Designing a nanobody against the methanesulfonate monooxygenase hydroxylase beta subunit

How does a binder cover a surface that mixes oily side chains, charges and backbone hydrogen-bonding groups? Burying hydrocarbon is generally favorable, but a polar group stripped of water needs a new partner. Our site, on the beta subunit of methanesulfonate monooxygenase hydroxylase from Methylosulfonomonas methylovora, poses this problem across tyrosine-bearing strands, helical leucines and charged loops.

Target sequence: MDIQTEMTAPPLSGGLDPAQARDAADAVRNAIYRATILLDSQKWDEWLALCADNFVYDIKAWSPEINYDMTYLHGSRKDLEALIRLLPKHNTDHSPLTRHTTIYTVDVADEGATAKGVSAFIVFQHLLDGTNSHIDAGESRLFLVGKYYDTFRIENGQALFTSRETRLENRRLDKGSHWPI

Starting nanobody: QVQLQESGGGLVQPGSSLRLSCAASGFDFSLFDMHWVRQAPGKGPEWVSSISRDGDTINYATSVKGRFSISRDNPSKTLYLQMNSLRPEDSAVYYCAAFQSLDHLFYPHPRFYRGQGTQVTVSS

Structure prediction before any mutation:
Amino acid sequence: MDIQTEMTAPPLSGGLDPAQARDAADAVRNAIYRATILLDSQKWDEWLALCADNFVYDIKAWSPEINYDMTYLHGSRKDLEALIRLLPKHNTDHSPLTRHTTIYTVDVADEGATAKGVSAFIVFQHLLDGTNSHIDAGESRLFLVGKYYDTFRIENGQALFTSRETRLENRRLDKGSHWPI
Amino acid sequence: QVQLQESGGGLVQPGSSLRLSCAASGFDFSLFDMHWVRQAPGKGPEWVSSISRDGDTINYATSVKGRFSISRDNPSKTLYLQMNSLRPEDSAVYYCAAFQSLDHLFYPHPRFYRGQGTQVTVSS
């Protein structure tokens, strides 16, 4: 924190013009919402195109039992590319998903060059004939609940994910949850 | 049937060493990250150390770093905790815990197991 920042009491974005700060925050919000659609529709290449080359991905949950994080998945962009190539072979549940994402905060930093986003999500799984048991077909059920803690690099008006830490509230992951969340 | 059986606890004097063992059965030990956790009477659990399934990533709580050493032997399905320079504040029931992450595609949901614990008492 430098003296100039304290003396001017700058906007949340550290002196960045308010319109430019809003444009940067909007780029972040657009990236989060676009990621929501792409993940639900399983458009993996388009989703990865929202991610920087140094992207890091984590799925975690807090364990009160051991007072520590349980890491469900940690990977680089290359690790995710490899995982995605395995999905058609190993993921046998193709039930459609619907994700609702609510953005809590977007904090622009480094004069508009980086940002952080916190959002909450709820995912529903929809069971269908021919994909699941015909006894369960037609049911929609709560599948995943949690928060995303995202970091971004902003270039040319576009926000690219540099990290996503998915923190799950539901500790149990059922069939169909091997893909990026 | 899944089992995690801790052993090696006991009553020792400050400055002593103990080696705890955790024998695993009923699951594929080599696919699980392993943890040591301790719990003193009237307190919540305190995470002590972790070791990744392949042994390449090891972490320690600040309170035990430099004194404790975690290791595993996947062929014998055994987790170890070497505890040196023991202090009275290390007194607790020590549990091992196992957690399977998502990177194994044959198991569609993560599994978490914890043992029954072994008592360590450090007193003069």
């Amino acid at each position: 924190m430098d003296i100039q920042t304290e003396m001017t009491a700058p906007p949340l974005s550290g002196g960045l013009d308010p319109a430019q700060a809003r444009d940067a925050a909007d780029a972040v919000r657009n990236a989060i919402y676009r990621a929501t659609i792409l993940l639900d529709s399983q458009k993996w290449d388009e989703w990865l195109a929202l991610c920087a080359d140094n992207f890091v991905y984590d799925i975690k949950a807090w364990s009160p039992e051991i007072n520590y994080d349980m890491t469900y998945l940690h990977g680089s962009r290359k690790d995710l590319e490899a995982l995605i190539r395995l999905l058609p072979k190993h993921n046998t549940d193709h039930s459609p998903l619907t994700r609702h994402t609510t953005i809590y905060t977007v904090d622009v930093a480094d004069e508009g060059a980086t940002a952080k986003g916190v959002s909450a999500f709820i995912v529903f799984q929809h069971l269908l004939d021919g994909t699941n048991s015909h006894i369960d077909a037609g049911e929609s059920r709560l599948f995943l609940v949690g928060k995303y803690y995202d970091t971004f690099r902003i270039e040319n008006g576009q926000a690219l994910f540099t990290s996503r830490e998915t923190r799950l509230e539901n500790r149990r992951l059922d069939k169909g949850s091997h893909w990026p969340i | 049937q899944v089992q995690l059986q801790e052993s090696g606890g006991g009553l020792v004097q400050p400055g002593s060493s103990l080696r705890l063992s955790c024998a695993a059965s009923g699951f594929d030990f080599s696919l699980f990250d392993m943890h040591w956790v301790r719990q003193a009477p009237g307190k919540g659990p305190e995470w002590v150390s972790s070791i990744s399934r392949d042994g390449d990533t090891i972490n320690y709580a600040t309170s035990v770093k430099g004194r404790f050493s975690i290791s595993r032997d996947n062929p014998s399905k055994t987790l170890y905790l070497q505890m040196n320079s023991l202090r009275p504040e290390d007194s607790a029931v020590y549990y091992c815990a196992a957690f399977q992450s998502l990177d194994h595609l044959f198991y569609p949901h993560p599994r978490f197991y914890r043992g029954q614990g072994t008592q360590v008492t450090v007193s003069s």

All structures and binding effects here are inferred by computation, not observed. Numbering is sequential along each chain, and residues belong to the binder unless labeled as the target's. Each step is compared with the reference, the best design so far, and its mutations are dropped unless we say they carry forward.

1. In our computational screen, D28T+L31D+H104L+P108H is predicted to leave binding unchanged. In CDR3, H104 has no steady partner, whereas leucine reaches target L73 and L83, a natural hydrophobic match. However, L105 loses target L86, so gains and losses may cancel. Neither CDR1 position makes steady contact.

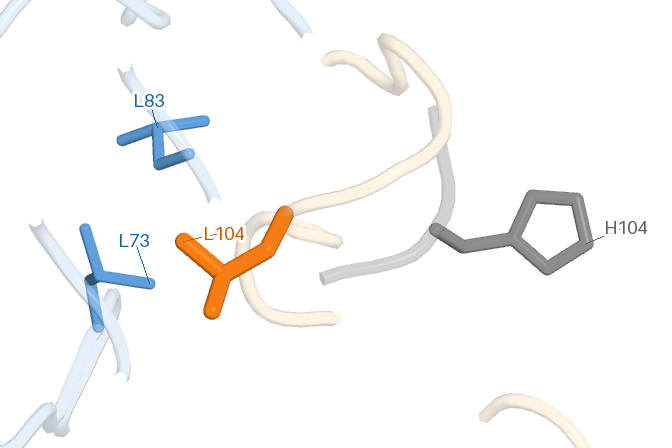
H104L near target L73 and L83, with the old binder laid onto the new pose, the old side chain gray, the new one orange and target residues blue. Throughout, dashed lines are the polar contacts of just the one model drawn; the text goes by what most predictions agree on, which may be fewer bonds.

2. The model suggests that N59Y+F106T+P108S+H109I leaves affinity where it was. Position 106 trades packing against target H90 for a backbone hydrogen bond to target H178. The other three only graze the surface before and after, which may explain their tolerance.

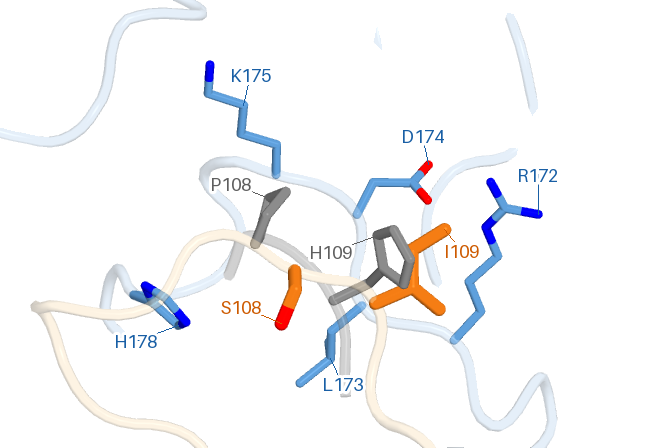
H109I and P108S beside target R172, L173, D174, K175 and H178.

3. The short version for F99I+P110S+F112I: likely worse binding. F99 lies across target strand residues M70, T71 and Y72, while isoleucine meets target I66 and M70. L102 also loses its backbone pairing with target Y72. New hydrogen bonds from S110 to target Y72 and R171 apparently do not compensate.

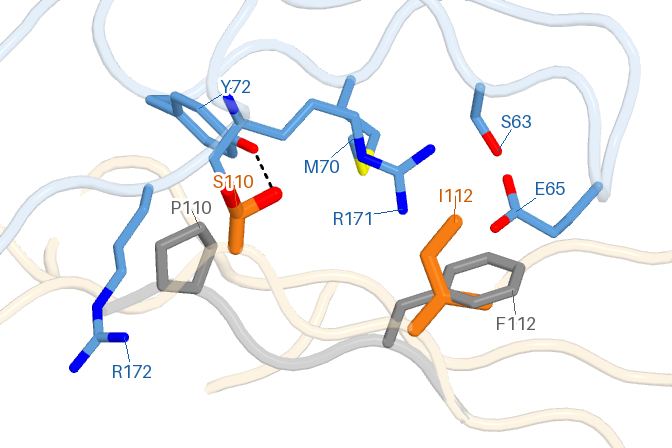
P110S and F112I near target E65, M70, Y72 and R171, with the old binder laid onto the new pose.

4. A note on L105N+Y107N+P110V: predicted affinity stays as is. Asparagine gives up the packing of L105 against target L83, L86, H90 and H178. H104 takes over the two leucines, perhaps cushioning the loss, and V110 keeps proline's contact with target Y72.

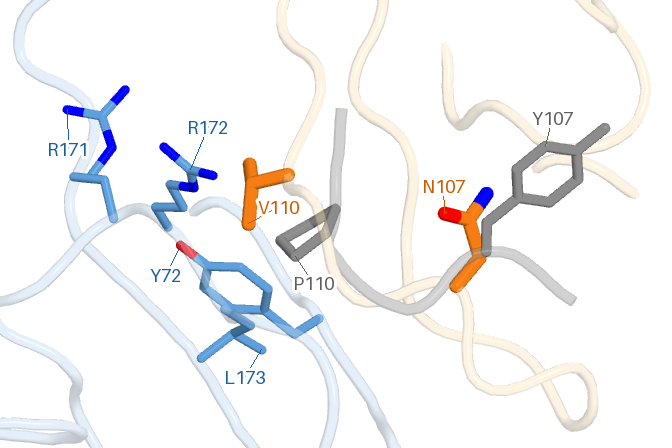
P110V and Y107N with target Y72, R171, R172 and L173.

5. Swap in S101R+F106E+Y107R and the modelled binder ends up slightly weaker. R101 adds target T71 to its partners, E106 moves from target H90 to target K175, and R107 stays peripheral. Hydrophobic contacts with target L86 and L173 are lost elsewhere, a possible source of the small cost.

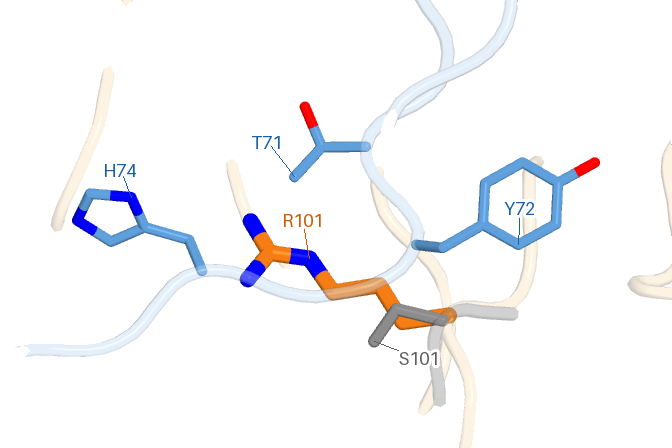
S101R beside target T71, Y72 and H74.

6. Our screen predicts unchanged binding for S101R+P108H. Arginine rests against target T71 where serine met target Y72, and position 108 remains marginal. L102 exchanges target L173 for target W179, suggesting rearrangement without net benefit.

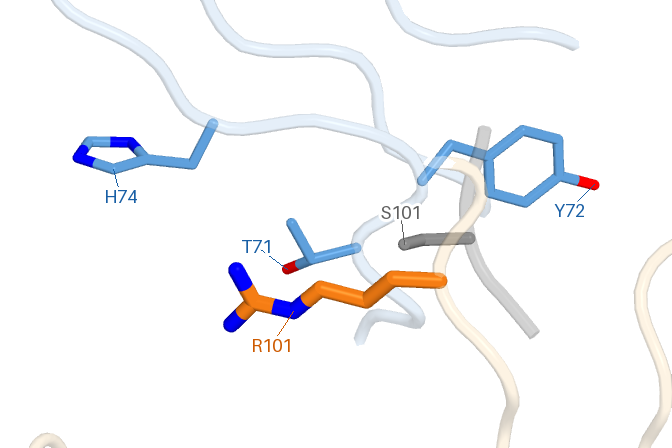
Target T71, Y72 and H74 around the S101R mutation.

7. The model suggests that H35M+A97Y+F99L+L102R leaves affinity far lower than before. In the reference, H35, F99 and L102 all grip the stretch from target I66 to Y72. The mutant cannot be placed reliably, so crowding by tyrosine or burial of arginine's charge remain guesses.

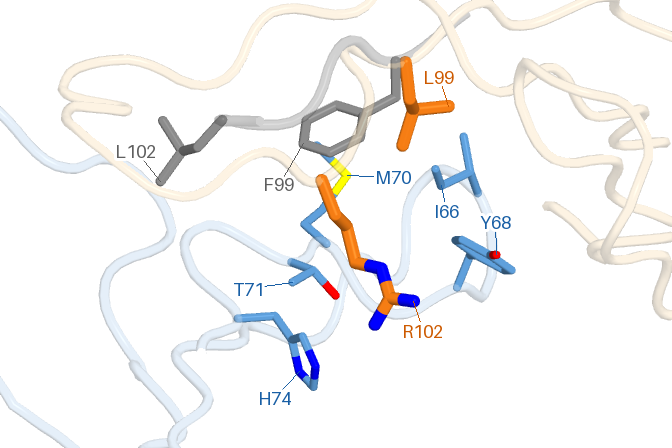
L102R and F99L near target I66, Y68, M70, T71 and H74, with the old binder laid onto the new pose.

8. In short, L102I+Y107H+P110I likely changes nothing in binding. I102 loses leucine's packing but preserves the backbone bond to target Y72, and I110 covers target Y72 and L173 as proline did. Backbone pairing can thus survive a conservative side-chain change.

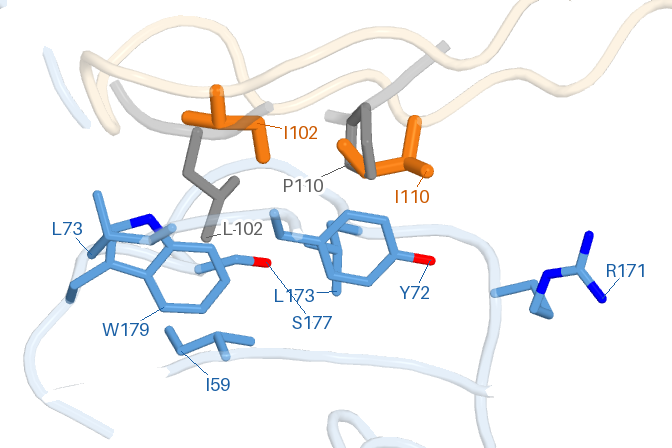
L102I and P110I among target Y72, L73, R171 and L173.

9. A note on S50Y+F99L+L105N+F106L: predicted affinity weakens. Y50 gains target Y68, but L99 retains only target M70, and positions 105 and 106 lose their packing around target H90. The L102 backbone pairing breaks again. Since step 4 tolerates L105N, suspicion leans toward position 99, without proof.

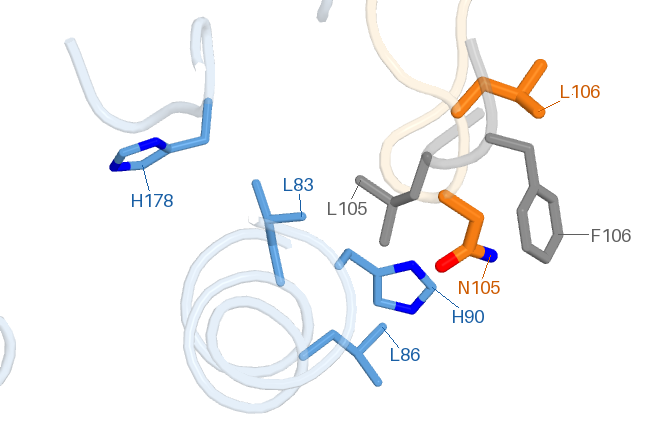
L105N and F106L with target L83, L86, H90 and H178.

10. Swap in S101R+D103S and the design is expected to bind much like the reference. Both new side chains merely brush the target. Y107 gains a hydrogen bond to target D93 while P110 loses target Y72, plausibly an even trade.

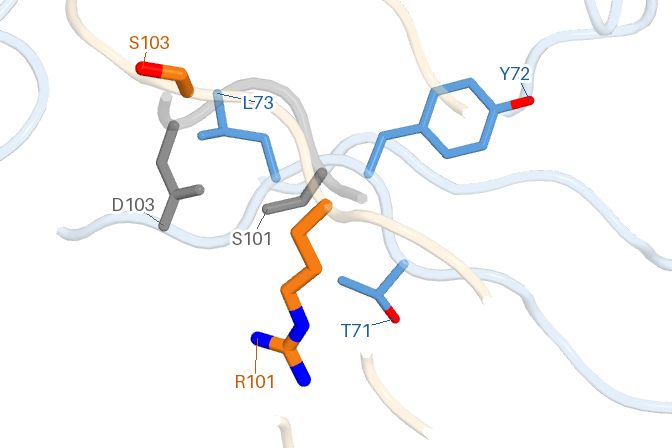
S101R and D103S near target T71, Y72 and L73.

11. In our screen, S101T+P110W is predicted to leave binding unchanged. T101 makes only glancing contact, while tryptophan spreads over target M70, Y72 and R171. The pose shifts and L102 loses its backbone pairing. That loss is therefore not always costly; perhaps the broad ring compensates.

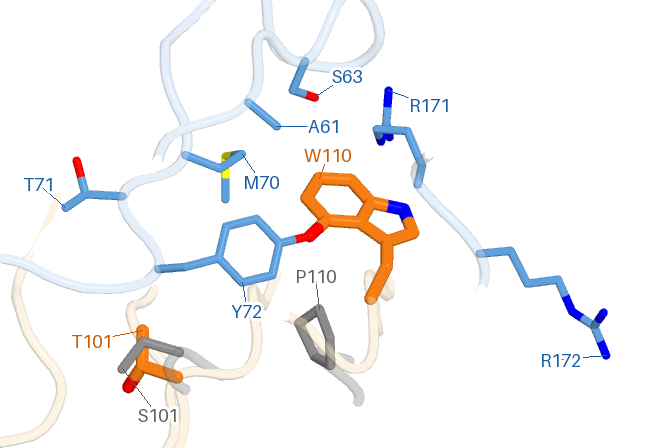
P110W and S101T with target M70, T71, Y72 and R171.

12. The model suggests that S50I+F99M+P108T leaves affinity lower than before. I50 gains target Y68, but methionine, like isoleucine earlier, settles on target I66 and M70 and abandons target T71 and Y72. The binder shifts and the L102 backbone pairing disappears, hinting that aliphatic residues at 99 hold this loop poorly.

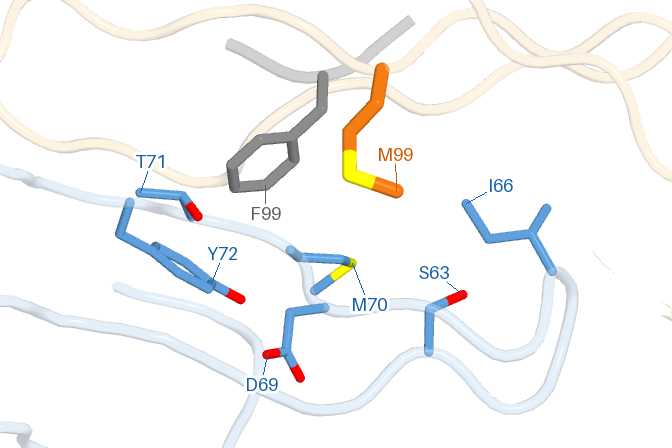
F99M among target I66, M70, T71 and Y72.

13. The short version for F99N+H104L+P108H: likely better binding. Asparagine keeps target M70 and replaces ring packing on target T71 with a hydrogen bond to its backbone, a job that suits a small amide. L104 again reaches target L73 and L83. The neutral step 1 also contains H104L+P108H, which points toward F99N, although that step's CDR1 mutations blur the comparison. All three carry forward into the new reference.

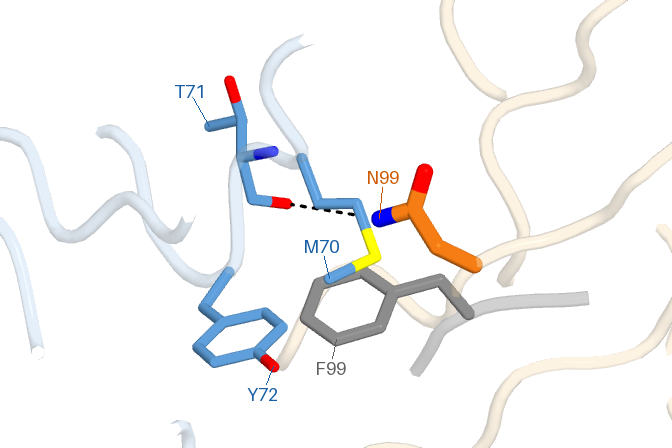
F99N beside target M70, T71 and Y72.

14. A note on D33L+N59W+S101N: predicted affinity falls sharply. The original polar residues only skim target Y68, T71 and Y72, and the mutant has no dependable pose. Larger side chains may not fit there, but the contacts cannot establish a cause.

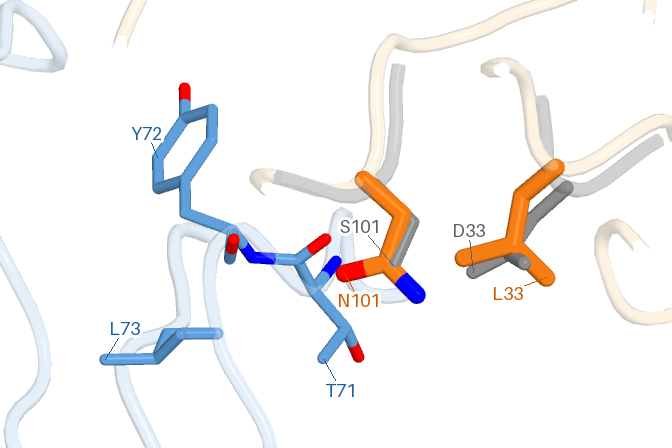
S101N and D33L near target T71, Y72 and L73.

15. Swap in D28T+S101P+F106G+H109P and the modelled binder ends up weaker. P101 gains target Y72 and the G106 backbone bonds to target H178, but position 109 loosens from target R172 and N99 loses its hydrogen bond. Two prolines and a glycine may change the loop's preferred shape.

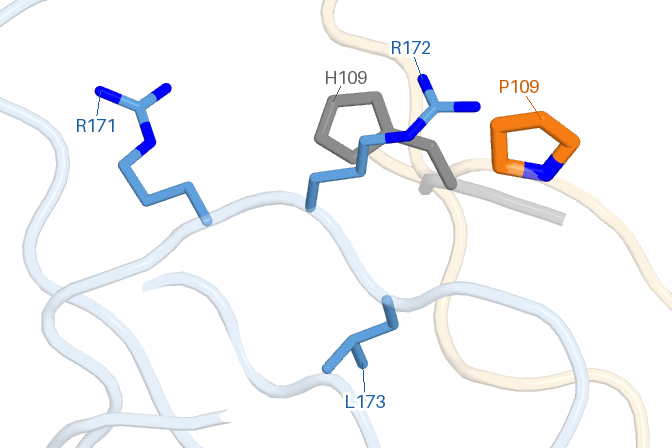
H109P beside target R171, R172 and L173.

16. Our screen predicts that S101R+Y107R strengthens binding. R101 lies against target T71 and Y72, which serine only grazes in the reference. R107 leaves target H178 to F106 and hovers near target N91 and K175. The same pair appears in the slightly unfavorable step 5, so its value seems to depend on the surrounding sequence. Both mutations carry forward.

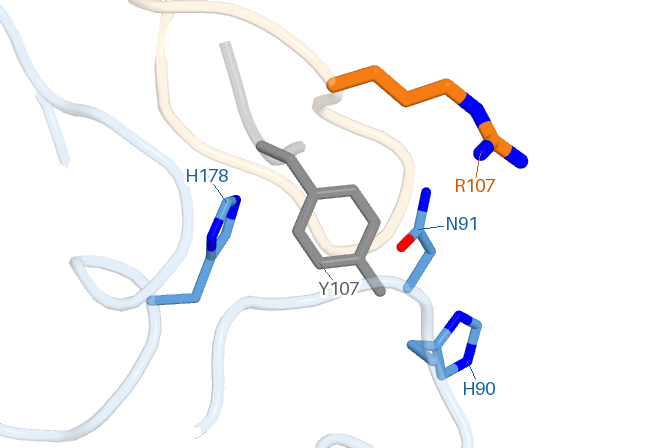
Y107R with target H90, N91 and H178.

17. The model suggests that R53K+D54T+D103S+F106E leaves affinity slightly higher. CDR2 positions 53 and 54 have no steady partners before or after, and positions 103 and 106 release target H178. Meanwhile L105 gains a backbone bond to that histidine and packing against target L86, and L102 gains target L73. The benefit may therefore be indirect. All four carry forward.

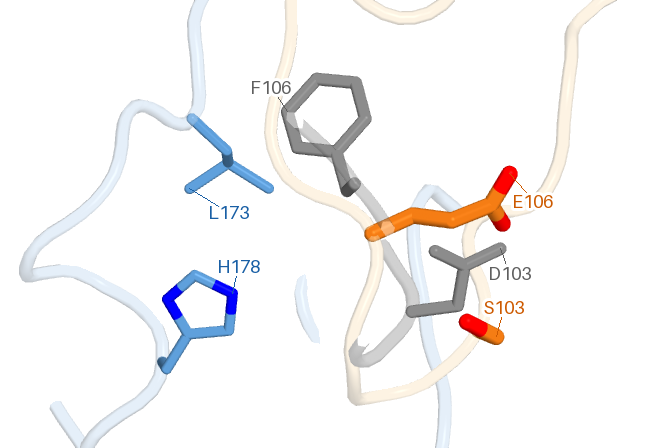
F106E and D103S near target L173 and H178.

The best design overall comes from step 17. It carries R53K+D54T+F99N+S101R+D103S+H104L+F106E+Y107R+P108H, has a confidently modelled interface and is predicted to bind far better than the start.

Final sequence: QVQLQESGGGLVQPGSSLRLSCAASGFDFSLFDMHWVRQAPGKGPEWVSSISKTGDTINYATSVKGRFSISRDNPSKTLYLQMNSLRPEDSAVYYCAANQRLSLLERHHPRFYRGQGTQVTVSS

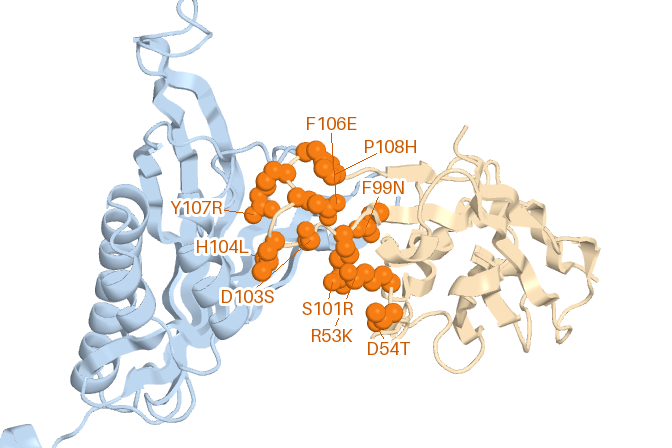
The final complex, with the target pale blue, the binder pale orange and side chains that differ from the start as orange spheres.

What does this target want? The predictions favor a CDR3 that hydrogen-bonds to the target's strand backbone: a small amide at 99 for target T71, and the backbone of 102 for target Y72. Between them, arginine at 101 supplies packing. Leucines at 102, 104 and 105 suit the hydrophobic surface of target L73, L83, L86 and L173.

Against the target's loop, the final model favors polar partners. R107 bonds to target S177, and H108 and H109 to the backbone of target L173 and R171, although no step isolates these contributions. Unchanged residues provide the remaining support: H35, V37, W47 and F112 cover target I66, Y68 and M70, N59 bonds to target Y68, and P110 rests on target Y72.

The predictions argue against aliphatic replacements at 99, introducing several prolines and glycines into CDR3 together, and adding bulk or charge at several positions around target Y68 to Y72 at once. Each warning comes from combined mutations, so none is a verdict on a single residue.